Side-chain swaps in a minibinder against an archaeal nucleotidyl transferase domain

The target was a polymerase nucleotidyl transferase domain-containing protein from Archaea.

Target sequence: MKERIKRLFFNSTLRRWHFGTLLQELKISRERLNHFLKELQNEQFVHRIKPEGKMPYYIANRETAKFRVEKRLYGLKLLEKLFEHLNSCEGITTAILFGSFARGDWSKSSDIDLFIYGDDSQVQKGIFEAQLGREIQLFTYSDPREMKKQLDPAVIPNIAKGFHITESIEPFEVRVHV

Starting binder sequence: MLARFEAALELPLGSEEMISQLKSLREEFREERRAARESGEDDDDDEEVKQMRLSLESAFGFYQWWRDN

In silico complex, binder last:
Amino acid sequence: MKERIKRLFFNSTLRRWHFGTLLQELKISRERLNHFLKELQNEQFVHRIKPEGKMPYYIANRETAKFRVEKRLYGLKLLEKLFEHLNSCEGITTAILFGSFARGDWSKSSDIDLFIYGDDSQVQKGIFEAQLGREIQLFTYSDPREMKKQLDPAVIPNIAKGFHITESIEPFEVRVHV
Amino acid sequence: MLARFEAALELPLGSEEMISQLKSLREEFREERRAARESGEDDDDDEEVKQMRLSLESAFGFYQWWRDN
Repeated sequence: MKERIKRLFFNSTLRRWHFGTLLQELKISRERLNHFLKELQNEQFVHRIKPEGKMPYYIANRETAKFRVEKRLYGLKLLEKLFEHLNSCEGITTAILFGSFARGDWSKSSDIDLFIYGDDSQVQKGIFEAQLGREIQLFTYSDPREMKKQLDPAVIPNIAKGFHITESIEPFEVRVHV
Repeated sequence: MLARFEAALELPLGSEEMISQLKSLREEFREERRAARESGEDDDDDEEVKQMRLSLESAFGFYQWWRDN
């Protein structure tokens, strides 16, 4: 249950959640919701704000390292079956998740950005888009010359810092000792 | 290690300085892994270590390749 509440905050980190709205979304008792919100507040996961003359609300403590790490791990877990699928695609040599999901600053509407080296014809894009409720953006290259023409070198740091789905890093592998 | 890696990636793209810093980080990481393996404290299943290795190799490999072509 506490993890279900955390997911609401992960998916909407700037949203101001009133108690009644949380109650309606979670469909649990008032006592249980109050208990978990107090725990999350004590853990500094959320802040409770009571504006003068207004109903109190809860907001994610989104700038803490703990919140950002937990949110990133939750996002990667959402994509676990997609990663398994990509590793099963025989045409793919290298797959790297980059962008907001790799950084952990994804939102409810964020796309899934994938770098692919190889052939993406076996990727079940539409099925995973439906299951995840998100668009998947494939940045696929099969030829280093074409990649050099099309890929802005300023983007490579984002891909290199991404979540590496495959163990291969072709075409980036260095074979010459310097 | 992570902070130094991110700083290296902010250097002029494909510059000799950037590639030199990435090479140094790559060698330092490899030495740390060798030492950990010799002490018996290396965890080959550690996802964070695997991801750091792959990130360092990818960045160094790409910019070396980009410079040479």

All structures and outcomes here were computed, and none was confirmed by experiment.

1. A59I was likely a setback relative to the starting design. The binder's Ala59, in helix 3, had only grazed the target's Ala160, whereas isoleucine lay against both Ala160 and Pro157. Elsewhere, binder Glu6 gained a salt bridge to target Lys161, but binder Phe60 came off target Val174. A branched side chain may have wedged the helix out of position, giving up more than it gained. The starting design remained the baseline.

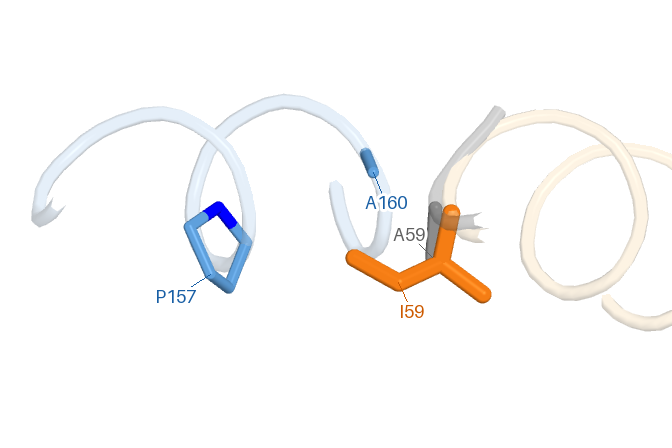
A59I with the target's Pro157 and Ala160, showing the old side chain in gray, the new one in orange and target residues in blue. Dashes in these pictures mark polar contacts in a single prediction; only those that persist from model to model count as bonds in the text.

2. Had E57T been made, binding would probably have been compromised. Glu57, also in the binder's helix 3, skimmed the target's Ile169 and Phe172, while threonine made firmer contact with Ile169 and Glu173. Those contacts did not explain the loss, although threonine's branched side chain generally suits a helix less well than glutamate's. The swap was dropped.

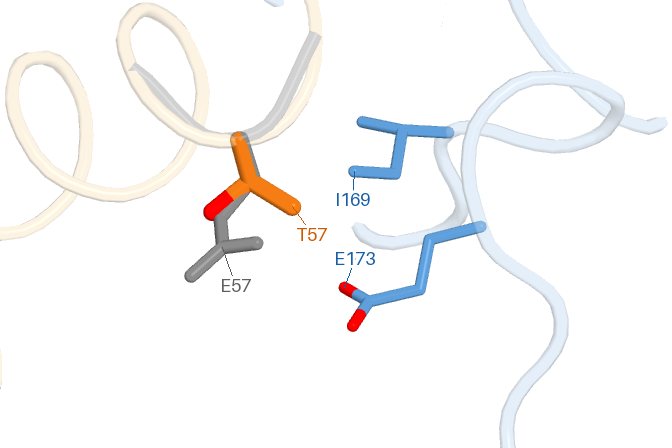
E57T with the target's Ile169 and Glu173.

3. Scoring of F62M placed it above the baseline in predicted binding. The binder's Phe62 had rested on target Ile156 and Phe172, and methionine kept both while also reaching Ala160. Binder Leu13 and Trp65 settled against Ile156 too, and Trp65 formed a hydrogen bond to the backbone of target Pro144. A flexible hydrophobic chain probably fitted this nonpolar patch better than a rigid ring, letting its neighbours close in. F62M was carried forward.

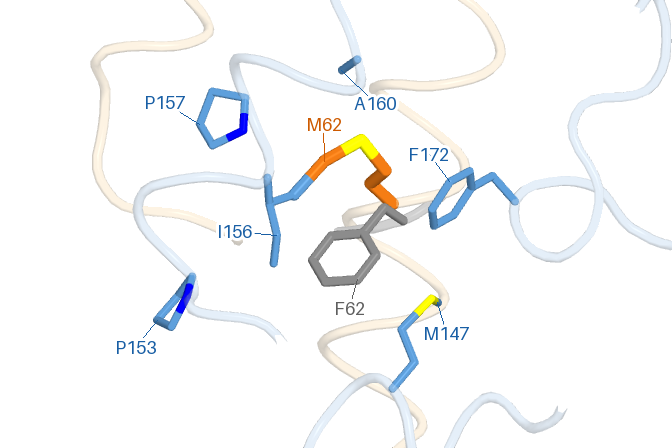
F62M among target residues including Met147, Ile156, Ala160 and Phe172.

4. F5D with G61Y was predicted to weaken binding severely. In the binder's helix 1, Phe5 had leaned on target Lys161, and aspartate found no lasting partner there. In helix 3, Gly61 had hardly met target Phe172, whereas tyrosine contacted Ile169, Phe172 and Glu173 and hydrogen-bonded to the last. Binder Glu57 ended up near Glu173, pairing like charges, and binder Trp65 lost the contacts it had just gained. Either the missing ring at 5 or crowding at 61 could have been responsible, and neither swap was kept.

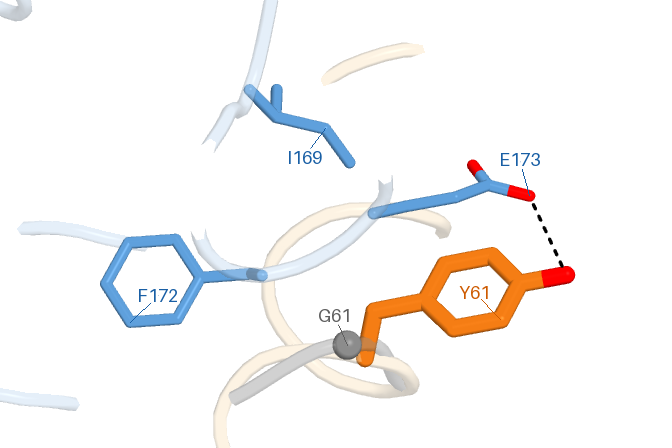
G61Y with the target's Ile169, Phe172 and Glu173.

5. E47P was likely a wash. Glu47, near the start of the binder's helix 3, had only brushed target Phe163, and proline made no consistent contact. Binder Ser58 picked up target Ile169, while binder Ser55 lost its hydrogen bond to the backbone of target Ala160. Proline is often tolerated in a helix's first turn, which may be why it cost nothing evident. The baseline stood.

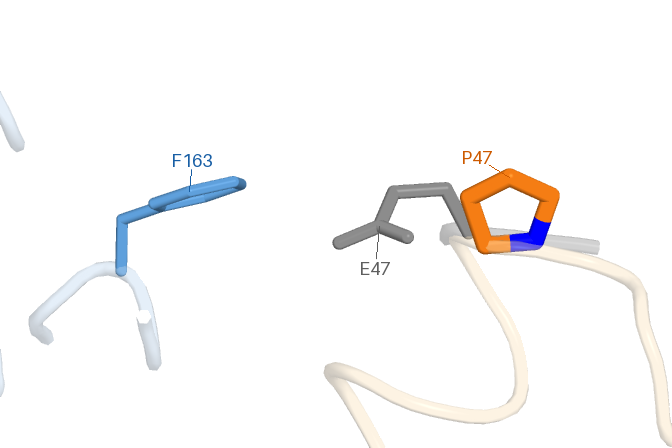
E47P with the target's Phe163.

6. With S55D, binding would probably have suffered. The binder's Ser55, in helix 3, had hydrogen-bonded to the backbone of target Ala160, and aspartate bonded to His164 instead. The serine bond had disappeared harmlessly in step 5, so its loss was an unlikely explanation. More plausibly, a negative charge was unwelcome so near the target's backbone carbonyls. Ser55 stayed.

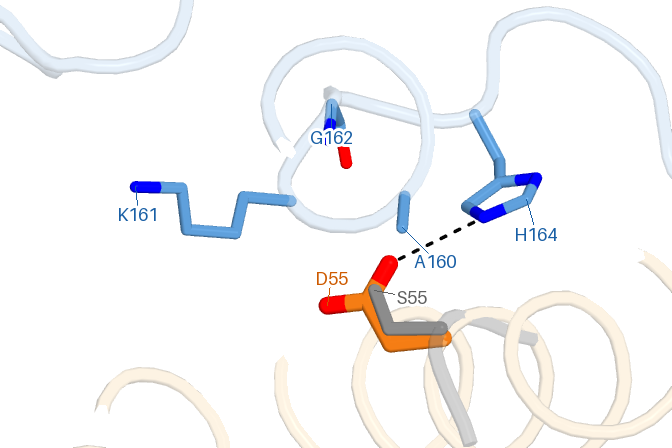
S55D with the target's Ala160, Lys161, Gly162 and His164.

7. A59G scored level with the baseline in predicted binding. Glycine, like the binder's alanine before it, scarcely reached target Ala160. The Ser55 hydrogen bond went again, while binder Phe5 and Ser58 gained contact with target Ala160 and Ile169, respectively. Together with step 1, this suggested that position 59 mainly needed to be small. Alanine was retained.

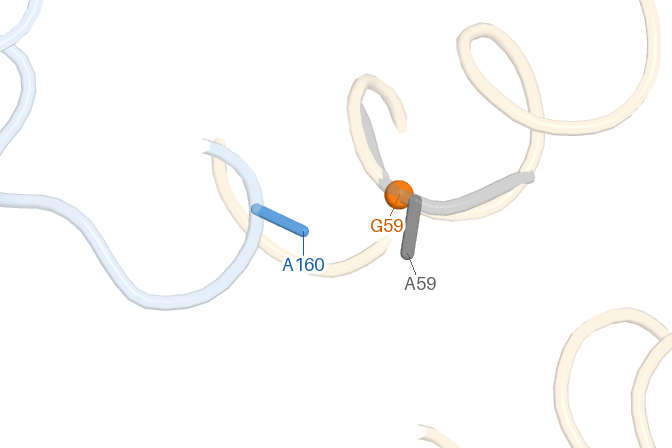
A59G with the target's Ala160.

8. S58F improved predicted binding. Ser58, midway along the binder's helix 3, had offered a hydrogen bond to target His164. Phenylalanine reached into a largely hydrophobic pocket formed by the target's Ile96, Phe115, His164, Ile169 and Phe172. Binder Phe5, Leu13 and Leu54 also gained contacts, though Met62 left target Ala160 and the hydrogen bonds from Ser55 and Trp65 to the target backbone disappeared. Burying a ring where serine had left room apparently outweighed those losses, and S58F joined the baseline.

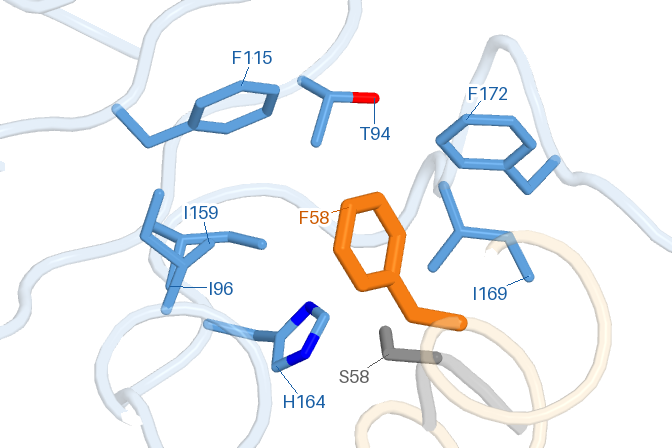
S58F among target residues including Ile96, Phe115, His164, Ile169 and Phe172.

9. L54K likely made no real difference. The binder's Leu54, a turn before Phe58, lay across target His164, Glu167 and Ile169. Lysine kept all of these, presumably through its long aliphatic stem, and added a hydrogen bond to the Thr166 backbone and a salt bridge to Glu167. However, binder Lys50 lost its own bridge to Glu167, so one lysine seemed simply to have replaced the other. Leu54 stayed.

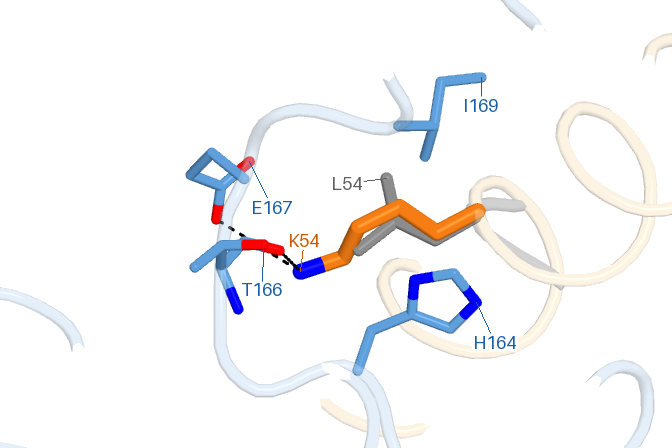
L54K with the target's His164, Thr166, Glu167 and Ile169.

10. Had L54F and E57K been made together, binding would probably have been badly compromised. Phenylalanine at binder position 54 held on to target His164 and Glu167 but lost Ile169. Lysine at 57 lay against Ile169, where glutamate had only lightly met Ile169, Phe172 and Val174. Binder Phe58 also gained target Ile159 and Ala160. A rigid ring might have fitted less well at 54 than leucine or lysine, but the contacts hardly accounted for so large a drop, and the swaps were not tested separately. Both were discarded.

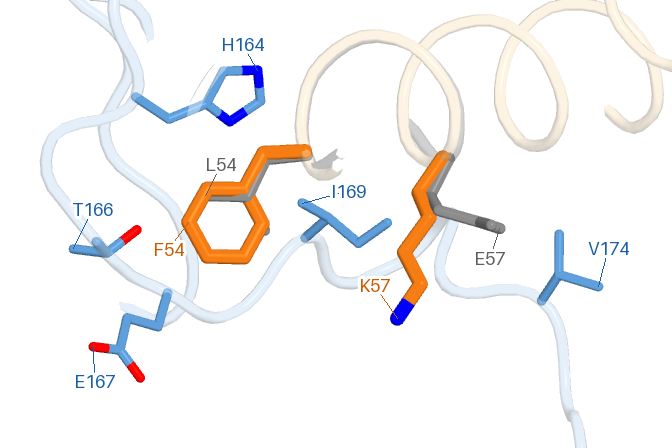
L54F and E57K with the target's His164, Thr166, Glu167, Ile169 and Val174.

11. Scoring put L54P below the baseline for predicted binding. Of the binder leucine's target partners, proline kept His164 but lost Glu167 and Ile169, and the salt bridge from binder Lys50 to Glu167 went with nothing to replace it. Proline has little reach and no backbone NH, so it probably both uncovered this surface and strained helix 3. It was not adopted.

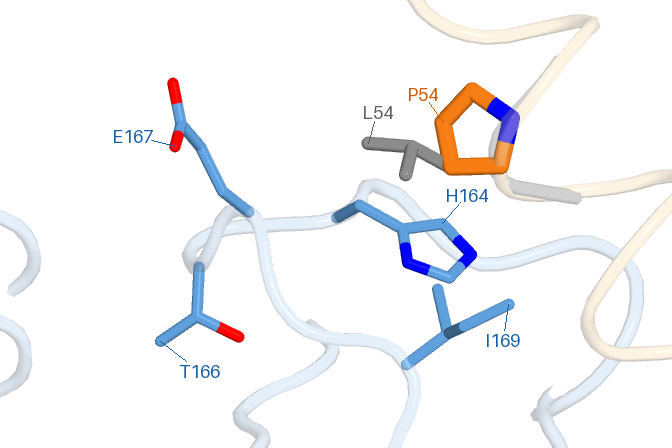
L54P with the target's His164, Thr166, Glu167 and Ile169.

12. L13F with R30Y strengthened binding in the prediction. Leu13, in the loop after the binder's helix 1, had touched target Pro153 and Pro157, and phenylalanine moved onto Ile156. Arg30, in helix 2, had just grazed target Val174, and tyrosine made no stable target contact. Binder Phe58 gained Ile159 and Ala160, and binder Gln64 gained Val174. Meanwhile binder Leu54 and Phe58 left Ile169, and binder Tyr63 left Ile156. The ring at 13 offered the more direct explanation, but Tyr30 could have acted through the binder's own fold, so neither could be credited alone. Both were carried forward.

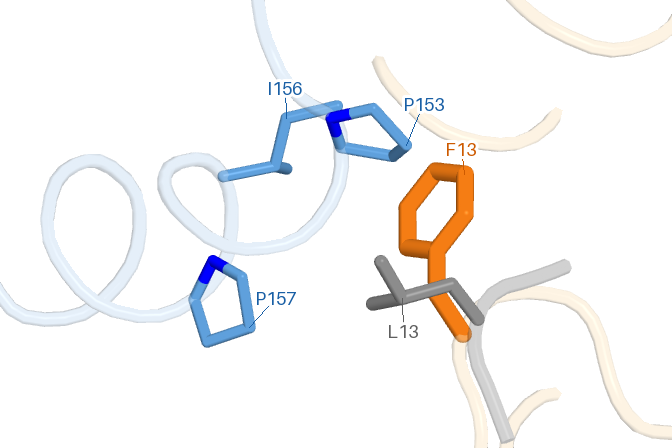
L13F with the target's Pro153, Ile156 and Pro157.

13. G61L was likely a loss. The binder's Gly61 sat just within reach of target Phe172, Glu173 and Val174, and leucine pressed directly on Phe172. Binder Glu57, Phe60 and Gln64 all came away from Val174, and new contacts elsewhere, including binder Trp65 with target Arg145, did not make up for it. The added side chain probably propped helix 3 off this stretch of the target. Glycine stayed.

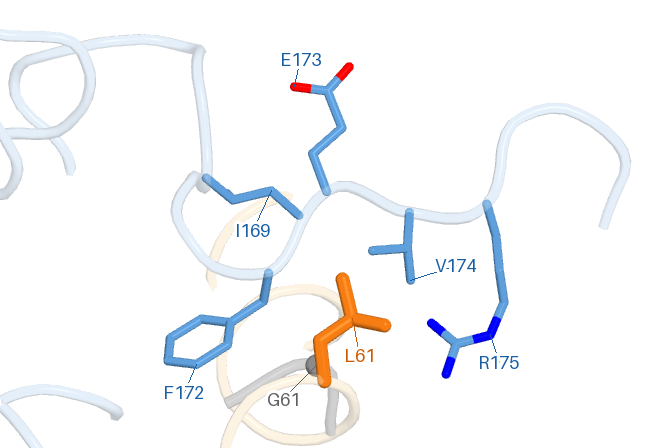
G61L with the target's Ile169 and the stretch from Phe172 to Arg175.

14. With S55Q and W65H, binding would probably have been about the same. The binder's Ser55 by now made only glancing contact with target Ala160, Gly162 and His164, whereas glutamine hydrogen-bonded to the backbone of Lys161 and Gly162. Near the end of helix 3, histidine kept Trp65's contacts with target Pro171 and Phe172 but lost Pro144, and binder Met62 gained target Phe115. A gain at 55 may have offset the smaller ring at 65, or both swaps may have been neutral. The baseline was unchanged.

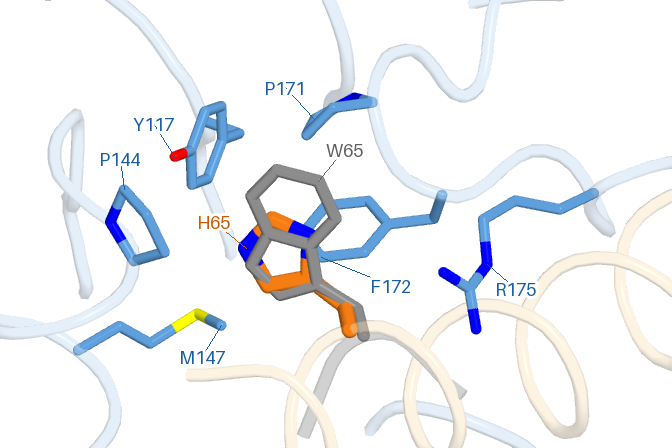
W65H among target residues including Pro144, Met147, Pro171 and Phe172.

15. N69L came out level with the baseline in predicted binding. The binder's last residue rested against target Pro144 as either asparagine or leucine, and nothing else shifted. A chain end is often exposed and mobile, so extra hydrophobicity probably had little to offer. Asn69 was kept.

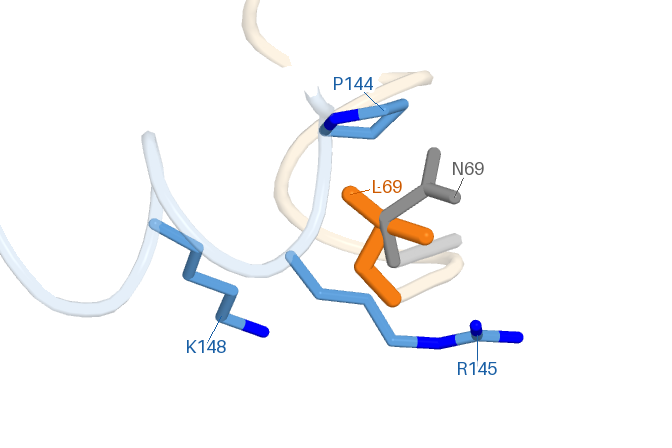
N69L with the target's Pro144, Arg145 and Lys148.

16. R67S weakened predicted binding. Neither arginine nor serine at this position, late in the binder's helix 3, held a persistent target contact, yet binder Glu57 and Gln64 both lost target Val174. The effect was presumably indirect, perhaps because serine supports a helix less well than arginine. The swap was dropped.

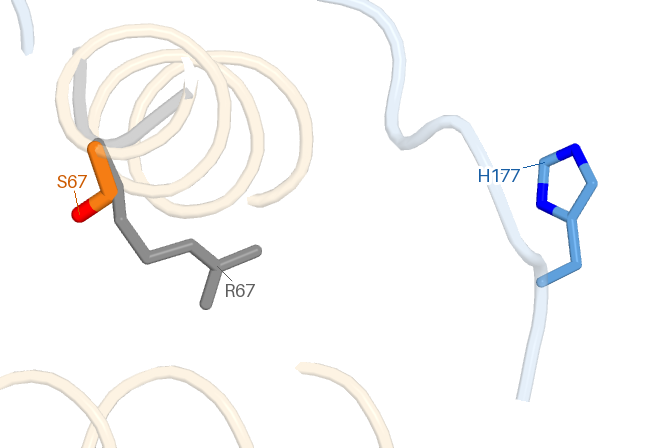
R67S with the target's His177.

17. F60L with M62Q was likely a major setback. The binder's Phe60 had lain against target Val174, and leucine no longer held that contact. Glutamine at 62 kept target Ile156 and Phe172 but lost Met147, and it put a polar amide into a hydrophobic patch. Further along helix 3, binder Gln64 lost Val174 and its hydrogen bond to the backbone of target Arg175, and binder Asp68 lost its salt bridge to that arginine. Either swap could have loosened this end of the interface, and neither was kept.

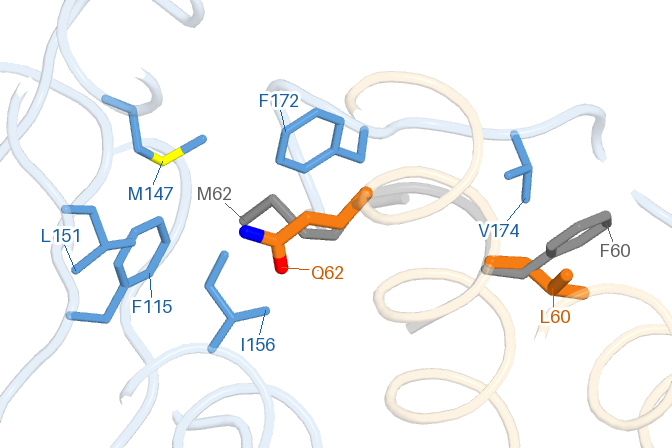
F60L and M62Q among target residues including Met147, Ile156, Phe172 and Val174.

18. Had G61I been made, binding would probably have been weaker. Like leucine, isoleucine bore on target Phe172, which the binder's glycine had only approached. Binder Phe60 and Gln64 again lost target Val174, and Gln64 also lost its bond to the Arg175 backbone. Contacts gained by binder Tyr63 and Asn69, with target Ile156 and Lys148 respectively, did not compensate. The repeated pattern suggested that glycine's value was in letting the helix lie close, and it stayed.

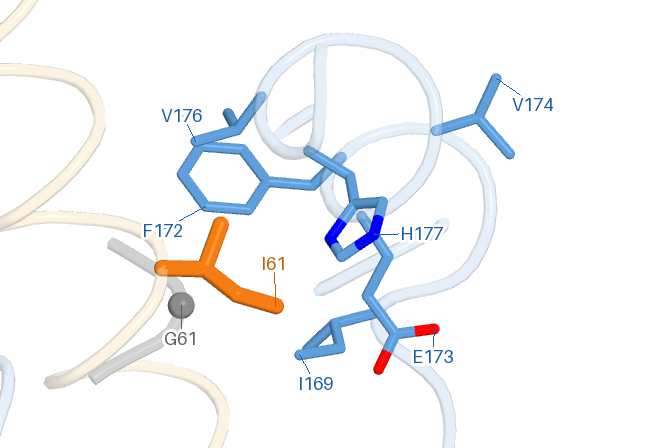
G61I among target residues including Ile169, Phe172, Glu173 and Val174.

The best design was the baseline reached at step 12, carrying F62M, S58F, L13F and R30Y. Its predicted binding was far better than the starting design's, and its interface was modelled with confidence.

Final binder sequence: MLARFEAALELPFGSEEMISQLKSLREEFYEERRAARESGEDDDDDEEVKQMRLSLEFAFGMYQWWRDN

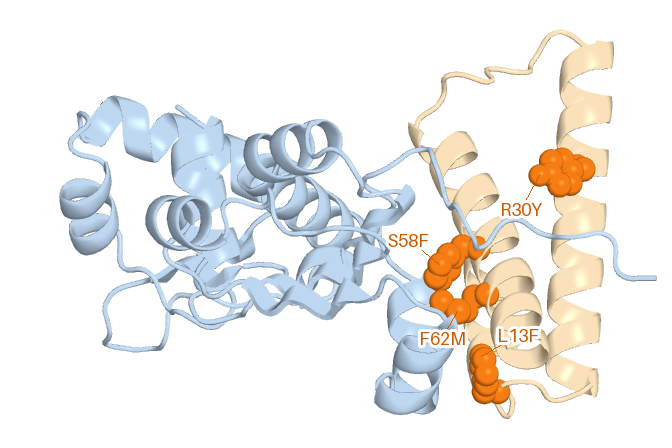
The whole final complex, with the target in pale blue, the binder in pale orange and the side chains that differ from the start as orange spheres.

The predictions favored a binder whose helix 3 lay close along the target and filled its hydrophobic hollows. The clearest preferences were for phenylalanine at binder position 58, against target Ile96, Phe115, Ile159, Ala160, His164 and Phe172, and for flexible, nonpolar methionine at 62, against Met147, Ile156 and Phe172. Phe13, also on Ile156, was favored in combination with Tyr30. Position 54 suited leucine or lysine across target His164 and Glu167, and a lysine at either 50 or 54 could pair with Glu167.

Around this core, binder Glu57, Phe60 and Gln64 held target Val174, while Gln64 and Asp68 engaged Arg175, and several losing swaps shared a loss of contact with Val174. Binder Phe5, Glu6 and Leu9 covered target Ala160 and Lys161, Gln51 bonded to the His164 backbone, and Trp65 and Trp66 spanned Pro144, Lys148, Pro153 and Pro171, though most of these roles were never tested singly.

The predictions also favored a small residue at binder position 59 and glycine at 61, where bulk added local contacts but cost others. They went against proline at 54, aspartate at 55, threonine at 57 and serine at 67, while positions 47 and 69 tolerated the swaps tried. The steepest predicted losses came from F5D with G61Y, L54F with E57K, and F60L with M62Q, which stood as combinations to avoid.